# Design review: a minibinder for an FCB group phosphoesterase

The starting design was a 67-residue minibinder modelled against a phosphoesterase from the FCB group, with a strand and a helix lying side by side on the target. The binding effects and structures described here come from prediction, not measurement.

Target sequence: MLIGVISDTHGLLDQKVEERFAGVDLILHGGDVGGRDILERLSGSAPVCAVRGNVDAGDRECSSLPESLLITVGGAHIYMTHIFTPCRDGIVGDDAHGARVVVFGHSHQQYLEDYDDVLYFNPASAGRKRFANPRSVGIMEVADGAVKARFLSLE

Starting binder: QEELPLSPSLRIRQEGDSATITLDPEGISKEDLSFFLRFFFVVLRNEEASEEEARRFRRLRRRYRSR

Predicted starting complex, target first:
Amino acid sequence: MLIGVISDTHGLLDQKVEERFAGVDLILHGGDVGGRDILERLSGSAPVCAVRGNVDAGDRECSSLPESLLITVGGAHIYMTHIFTPCRDGIVGDDAHGARVVVFGHSHQQYLEDYDDVLYFNPASAGRKRFANPRSVGIMEVADGAVKARFLSLE
Amino acid sequence: QEELPLSPSLRIRQEGDSATITLDPEGISKEDLSFFLRFFFVVLRNEEASEEEARRFRRLRRRYRSR
Repeated sequence: MLIGVISDTHGLLDQKVEERFAGVDLILHGGDVGGRDILERLSGSAPVCAVRGNVDAGDRECSSLPESLLITVGGAHIYMTHIFTPCRDGIVGDDAHGARVVVFGHSHQQYLEDYDDVLYFNPASAGRKRFANPRSVGIMEVADGAVKARFLSLE
Repeated sequence: QEELPLSPSLRIRQEGDSATITLDPEGISKEDLSFFLRFFFVVLRNEEASEEEARRFRRLRRRYRSR
């Protein structure tokens, strides 16, 4: 199955996102959505699971989003939360809750590392460009519990 | 704490600010799955379901029960 991964839209949904997510089966939004219209427009491409980010606390509808999700799909456990510190190389990080994949956001920086059988994935920001940070989304392929992920540029 | 055991293809359980979703996308249409996710996390949590939304939710629950 094919999963679109997007984060930090901050109230902007780039027109390229629809093309990037053509044919995906599910969309994961890592938080800082910036309004329910973002979720509704994404749902035109595929069903959407989202978590609350920093800017969503003041939004009437997005404040009801969960702080974290544990999603079981395609034989894989996916933990999603907005702010996450990966646990790697003996550095104490946040609990991955037994997940094969951790999807997160917040930093607006691309992050993709597989460490100790946990894939840590931040798709960066799909919102307005902030200085040198590239704008991107992600794609995850999930088959029989195996997961592969990559970035798709919005530049 | 809320749990939404819609069918073998979709289970949603909420505990405080966290939730667990178990999903088989082959067992539920994309349109119906989108409605359930939005209804559970946005509409129901804000206690703002319209009468039409509530009827649709009940109809879909019956459709997917025991699938």

The binder's third strand paired with a target strand, its Ala19, Ile21 and Leu23 making backbone hydrogen bonds to target Ser68, Leu70 and Thr72. Its first helix ran from target Val24 across Pro47 and Cys49 to Ser64. Two binder loop residues formed salt bridges: Asp17 with target Arg52, and Glu48 with target Arg60.

All substitutions were in the binder. Each variant was built on and compared with the reference, the best design up to that point.

## 1. p.Thr20Glu + p.Leu23Val

With p.Thr20Glu + p.Leu23Val on the binder, predicted binding was flat against the reference. Strand position 20 only grazed target Leu70, as either residue. Further along, Val23 kept the backbone bond to target Thr72 and the packing on Val73, but no longer reached Leu26. Binder Ile21 also lost contact with target Ile71. Neither substitution was retained.

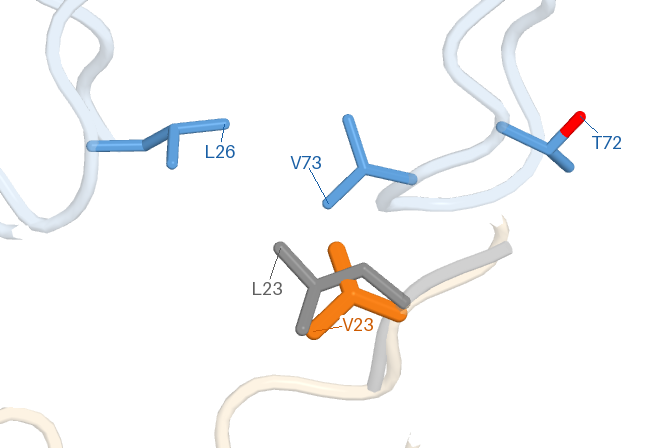
Position 23 in p.Leu23Val near target Leu26, Thr72 and Val73, with the old side chain gray, the new one orange and target residues blue. Dashes in these pictures mark polar contacts in a single prediction; some don't hold up in repeat predictions, and the text doesn't count them.

## 2. p.Thr20Glu

In the p.Thr20Glu variant, predicted recognition of the target was about equal to that of the reference, which stood. Both side chains made only glancing contact with target Leu70, so the added charge probably had little to interact with.

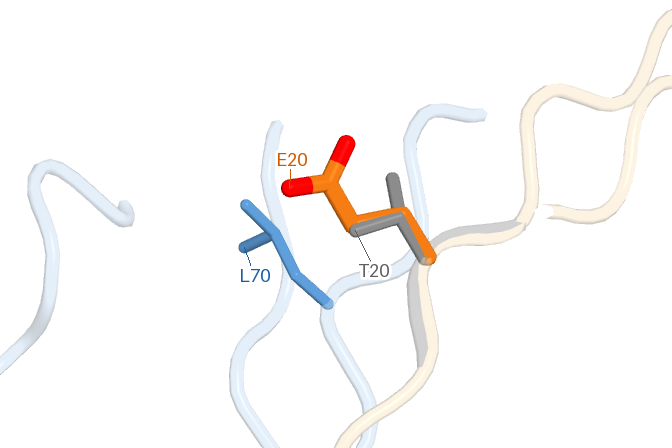
p.Thr20Glu beside target Leu70.

## 3. p.Leu23Val

The p.Leu23Val variant brought no predicted gain or loss and was set aside. The shorter side chain again gave up target Leu26 while holding Thr72 and Val73, and binder Val42 picked up packing on target Arg36. Reaching Leu26 appeared optional.

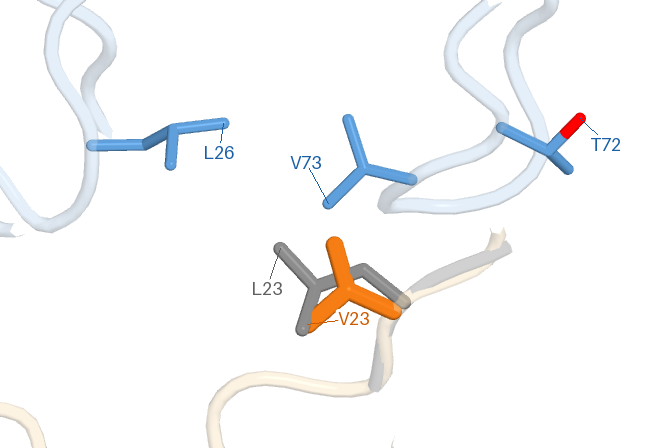
p.Leu23Val with target Leu26, Thr72 and Val73.

## 4. p.Ser18Val

p.Ser18Val was evaluated for its predicted effect on binding, and the call was neutral. Valine lacks a hydroxyl, and this strand position's hydrogen bond to target Ser68 became a faint contact. Binder Ala19 gained packing on target Pro66, as did Val42 on target Arg36. The hydrogen bond seemed expendable, although Ser18 stayed in the reference.

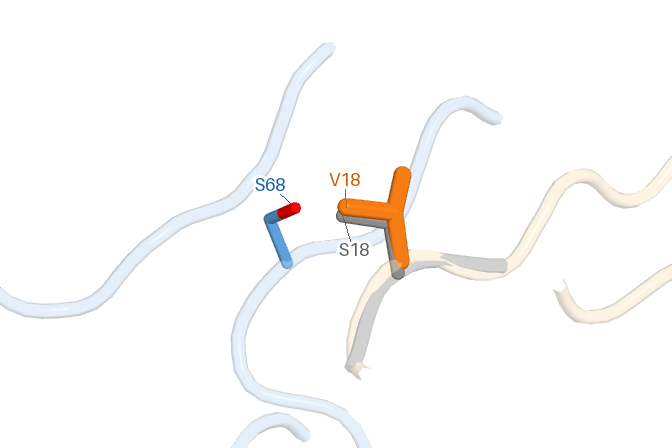
p.Ser18Val next to target Ser68.

## 5. p.Leu23Phe + p.Ser34Asp

p.Leu23Phe + p.Ser34Asp left modelled binding level with the reference. The larger Phe23 kept leucine's contacts and added target Met1. On the helix, Asp34 packed against target Pro47, which serine had only brushed. The extra contact brought no net benefit, and the pair was not adopted.

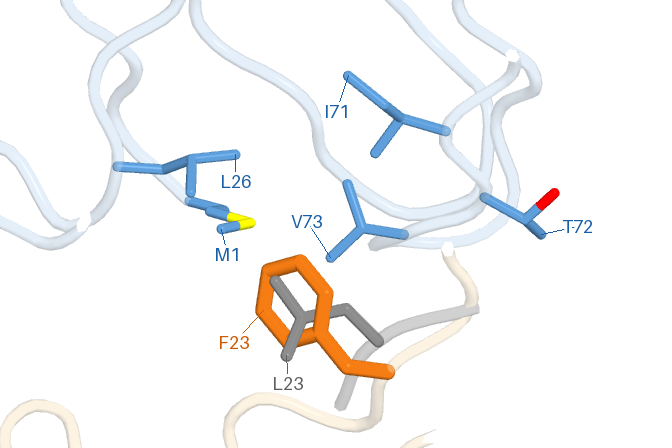
p.Leu23Phe among target Met1, Leu26, Ile71, Thr72 and Val73.

## 6. p.Asp17Met + p.Val42Gly

In the p.Asp17Met + p.Val42Gly variant, predicted recognition matched that of the reference, which was kept. Met17 lost the salt bridge to target Arg52, but packed on Glu67 and made backbone bonds to both Glu67 and Ser68. Helix position 42 was marginal before and after. Binder Ile21 and Phe41 lost packing on target Ile71 and Leu69, respectively. The salt bridge looked replaceable, perhaps because the new contacts compensated.

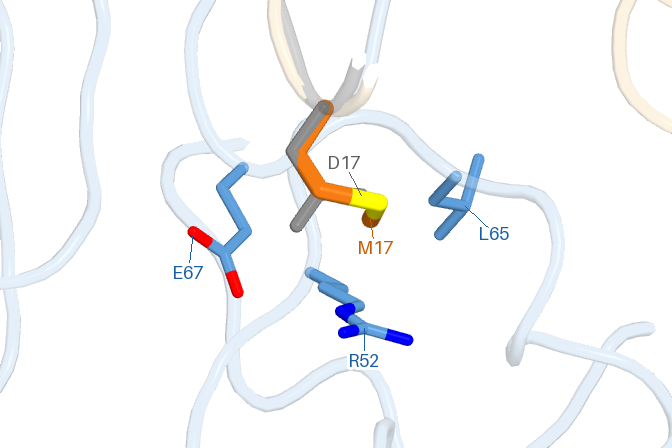
p.Asp17Met with target Arg52, Leu65 and Glu67.

## 7. p.Leu33Ile + p.Leu37Tyr

The p.Leu33Ile + p.Leu37Tyr variant was predicted to bind far worse and was dropped. Both helix leucines had rested on target Pro47, with Leu37 also on Cys49. The variant could not be placed reliably, so its contacts offered no explanation. A bulky tyrosine may not have fitted this patch, or the β-branched isoleucine may have disturbed the helix packing.

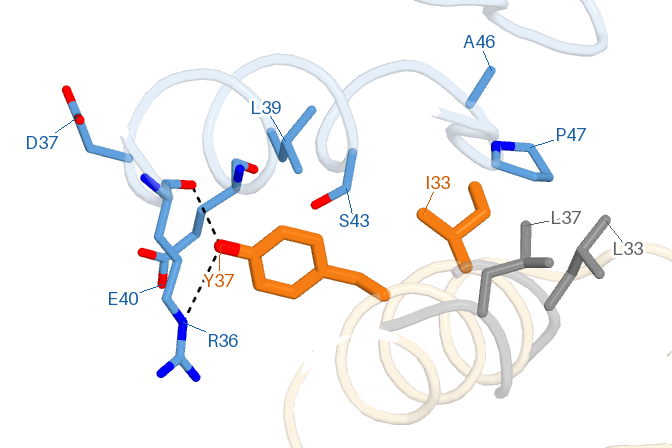
p.Leu33Ile and p.Leu37Tyr, shown with target Leu39, Glu40, Ser43, Ala46 and Pro47.

## 8. p.Ser18Gln

Evaluated for its effect on modelled binding, p.Ser18Gln was neutral and was not kept. Glutamine lost the hydrogen bond to target Ser68 and lay loosely near Ser68 and His97, while binder Ala19 again gained target Pro66. Like valine, it suggested a permissive position.

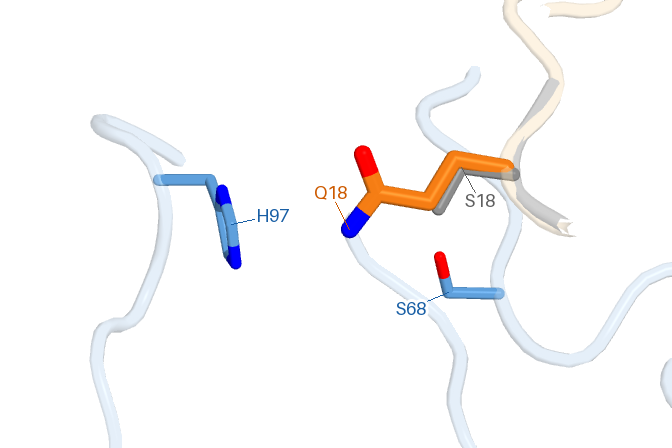
p.Ser18Gln near target Ser68 and His97.

## 9. p.Asp17Arg + p.Phe41Val

With p.Asp17Arg + p.Phe41Val on the binder, predicted binding was down, and the reference stood. Arg17 formed a salt bridge with target Glu67 but put a positive charge beside Arg52, formerly aspartate's partner. On the helix, Phe41 had packed on target Pro66 and Leu69 and made a backbone hydrogen bond to Ser64; valine retained none of these. Binder Asn46 also lost its bond to target Ser64, and Ile21 its packing on target Ile71. Charge repulsion, loss of the aromatic ring or both could have been responsible.

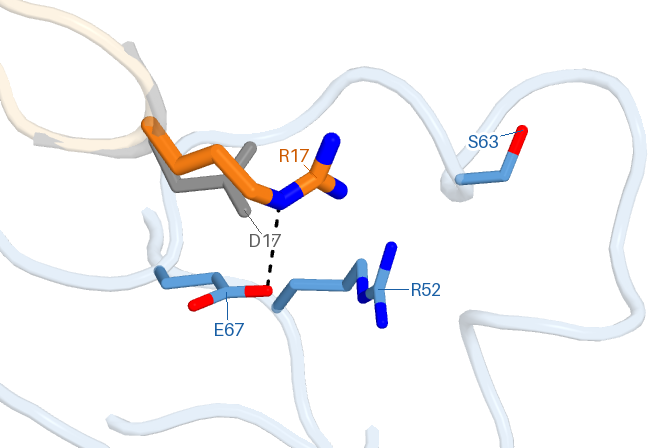
p.Asp17Arg with target Arg52, Ser63 and Glu67.

## 10. p.Ile21Ala + p.Lys30Phe

In the p.Ile21Ala + p.Lys30Phe variant, predicted recognition was far poorer than in the reference, and both substitutions were discarded. Ala21 preserved the strand's backbone bonds but lost isoleucine's packing on target Leu69 and Ile71. On the helix, Phe30 still touched target Pro47 but could not replace lysine's hydrogen bond to the Val24 backbone. Either loss might have mattered, and intact strand pairing was apparently not enough.

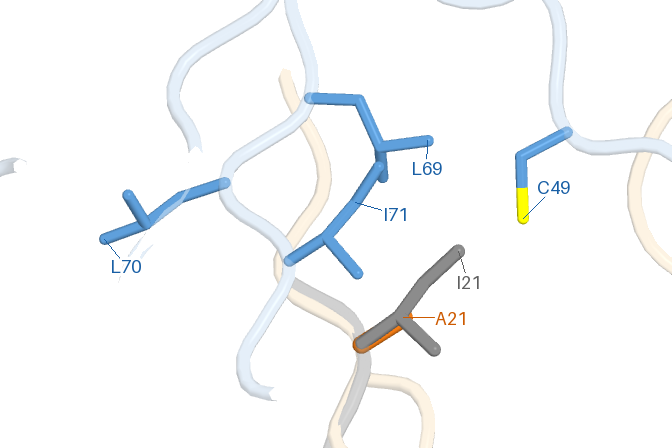
p.Ile21Ala with target Cys49, Leu69, Leu70 and Ile71.

## 11. p.Arg38Met + p.Glu48Thr

The p.Arg38Met + p.Glu48Thr variant was a keeper, predicted to bind better, and became the reference. Helix residue Arg38 had made no stable contact, whereas methionine packed on target Leu39 and Glu40. Its flexible, nonpolar chain plausibly suited that surface, and it removed a positive charge from the neighborhood of target Arg36. In the loop, Thr48 made no lasting contact, giving up the salt bridge to target Arg60 but also ending a like-charge encounter with Glu61. Neither substitution was tried alone, so the credit belonged to the pair.

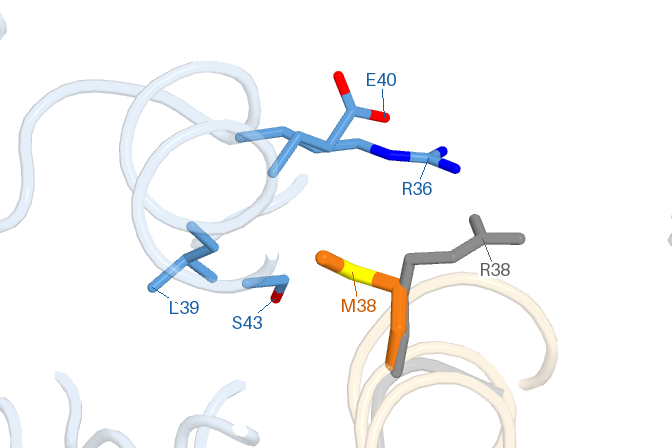
p.Arg38Met with target Arg36, Leu39, Glu40 and Ser43.

## 12. p.Arg45Pro

p.Arg45Pro was evaluated for its predicted effect on binding, and the call was favorable. It joined the previous pair in the new reference. Both arginine and proline packed on target Ser64, so the contacts did not explain the gain. Proline may have restrained the backbone near the end of the helix, or losing the positive charge may have helped.

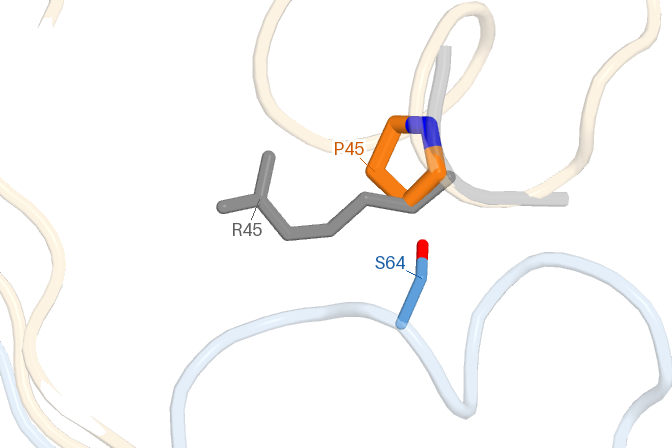
p.Arg45Pro against target Ser64.

## 13. p.Lys30Ala + p.Leu37Thr

p.Lys30Ala + p.Leu37Thr sent predicted binding sharply down and was rejected. In the current reference, Lys30 bonded to the target's Val24 backbone and formed a salt bridge with Asp25; alanine kept only the packing on Pro47. Thr37 exchanged leucine's packing on target Pro47 and Cys49 for a hydrogen bond to the Val48 backbone. That bond, and a new contact between binder Ile21 and target Cys49, apparently could not offset the combined losses.

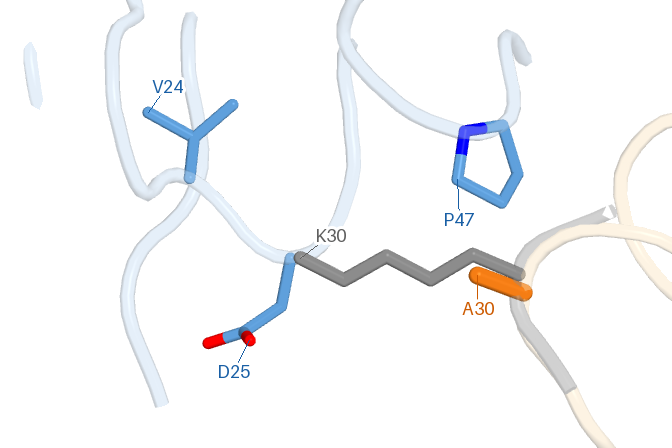
p.Lys30Ala with target Val24, Asp25 and Pro47.

## 14. p.Ser18Arg + p.Leu37Ile

In the p.Ser18Arg + p.Leu37Ile variant, modelled recognition was on a par with the reference, which remained in place. Arg18 traded the hydrogen bond to target Ser68 for a salt bridge with Asp95. Ile37 lost target Pro47 but stayed on Cys49. Set beside the tyrosine and threonine variants, this suggested that position 37 suited a medium-sized aliphatic side chain, though each test included a second substitution.

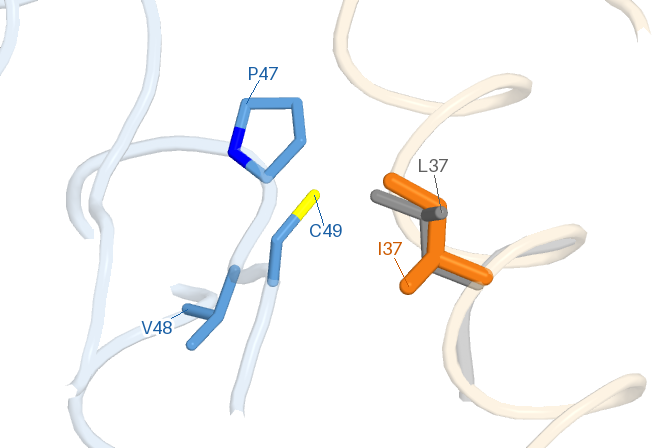
p.Leu37Ile with target Pro47, Val48 and Cys49.

## 15. p.Ile21Ser

The p.Ile21Ser variant was dropped, with a large fall in predicted binding. Serine lost the packing on target Leu69, and its backbone partners shifted from target Leu70 and Thr72 to Ser68 and Leu70. Binder Leu23 also came away from target Val73. The strand appeared to have slipped in register, suggesting that isoleucine's hydrophobic bulk anchored it. This fitted the earlier loss in the variant containing Ala21.

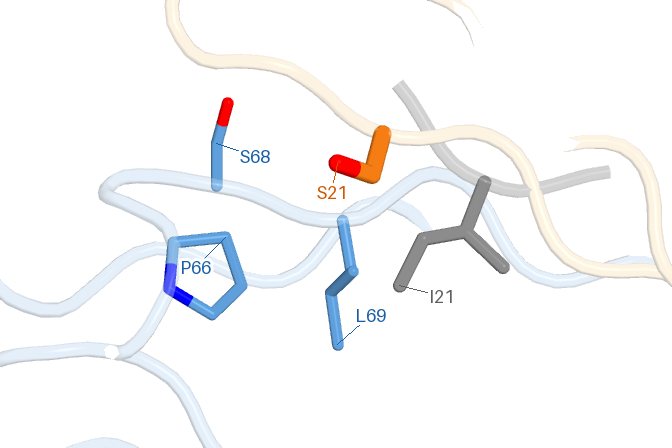
p.Ile21Ser with target Pro66, Ser68 and Leu69, the old binder superimposed on the new pose.

## 16. p.Ser34Ala + p.Val43Leu

Evaluated together, p.Ser34Ala + p.Val43Leu were neutral for predicted binding and were not carried forward. Alanine packed on target Pro47 as serine did in the current reference, suggesting no need for the hydroxyl. Helix position 43 only skimmed target Arg36, even with the longer leucine.

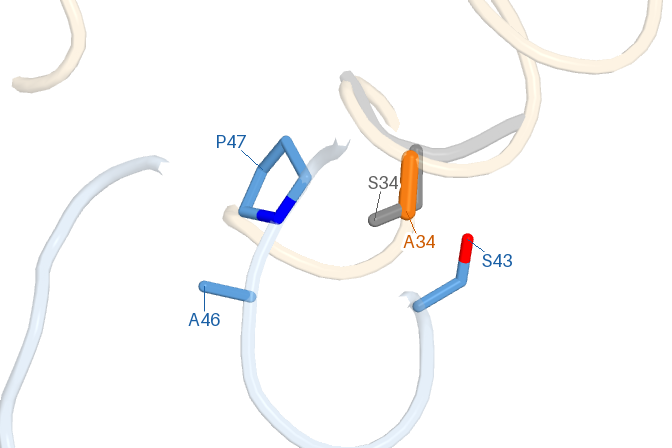
p.Ser34Ala near target Ser43, Ala46 and Pro47.

## 17. p.Leu23Val + p.Val43Leu

With p.Leu23Val + p.Val43Leu on the binder, predicted binding was flat, leaving the reference unchanged. Val23 again lost target Leu26 while keeping Thr72 and Val73, and Leu43 stayed peripheral. New packing of binder Ile21 on target Cys49, and of binder Thr22 on target Thr72, brought no net gain.

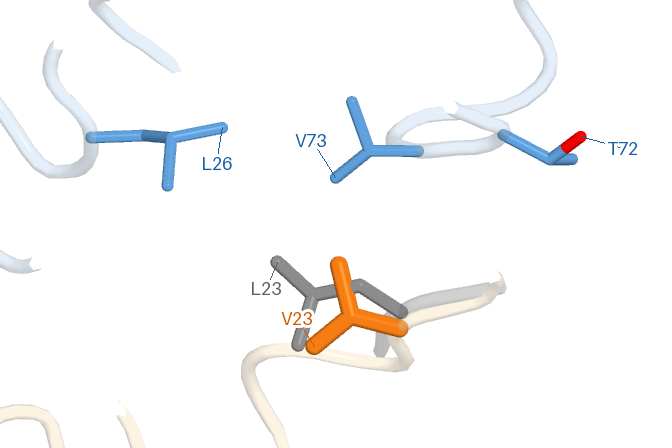
p.Leu23Val beside target Leu26, Thr72 and Val73.

## Final design and target preferences

The best design was variant 12, carrying p.Arg38Met + p.Arg45Pro + p.Glu48Thr. It was predicted to bind better than the starting design, and its interface was modelled with confidence. In that model, binder Met38 packed on target Arg36 and Leu39, and binder Asn46 hydrogen-bonded to target Glu61 and Ser64.

Final binder: QEELPLSPSLRIRQEGDSATITLDPEGISKEDLSFFLMFFFVVLPNETASEEEARRFRRLRRRYRSR

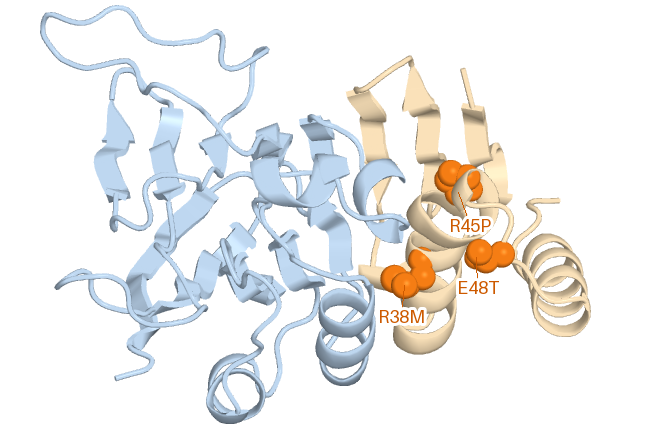
The final complex, with the target pale blue, the binder pale orange and side chains that differ from the start as orange spheres.

The predictions favored a binder strand paired with target Ser68, Leu70 and Thr72, anchored by a bulky hydrophobic residue at binder position 21 against target Leu69. Binder position 23 accepted valine, leucine or phenylalanine against target Val73, while positions 18, 20, 34 and 43 tolerated every replacement tried.

On the binder helix, they favored methionine at 38 together with uncharged threonine at loop position 48, followed by proline at 45. Paired substitutions gave less certain support for keeping Lys30 by target Val24 and Asp25, Leu33 on target Pro47, leucine or isoleucine at 37 on target Cys49, and Phe41 over target Pro66 and Leu69.

The clearest thing to avoid was a small polar residue at binder position 21. The predictions also cautioned, with the same ambiguity from pairing, against alanine there, tyrosine or threonine at 37, nonpolar replacements for Lys30, shrinking Phe41, and a positive charge at 17 beside target Arg52.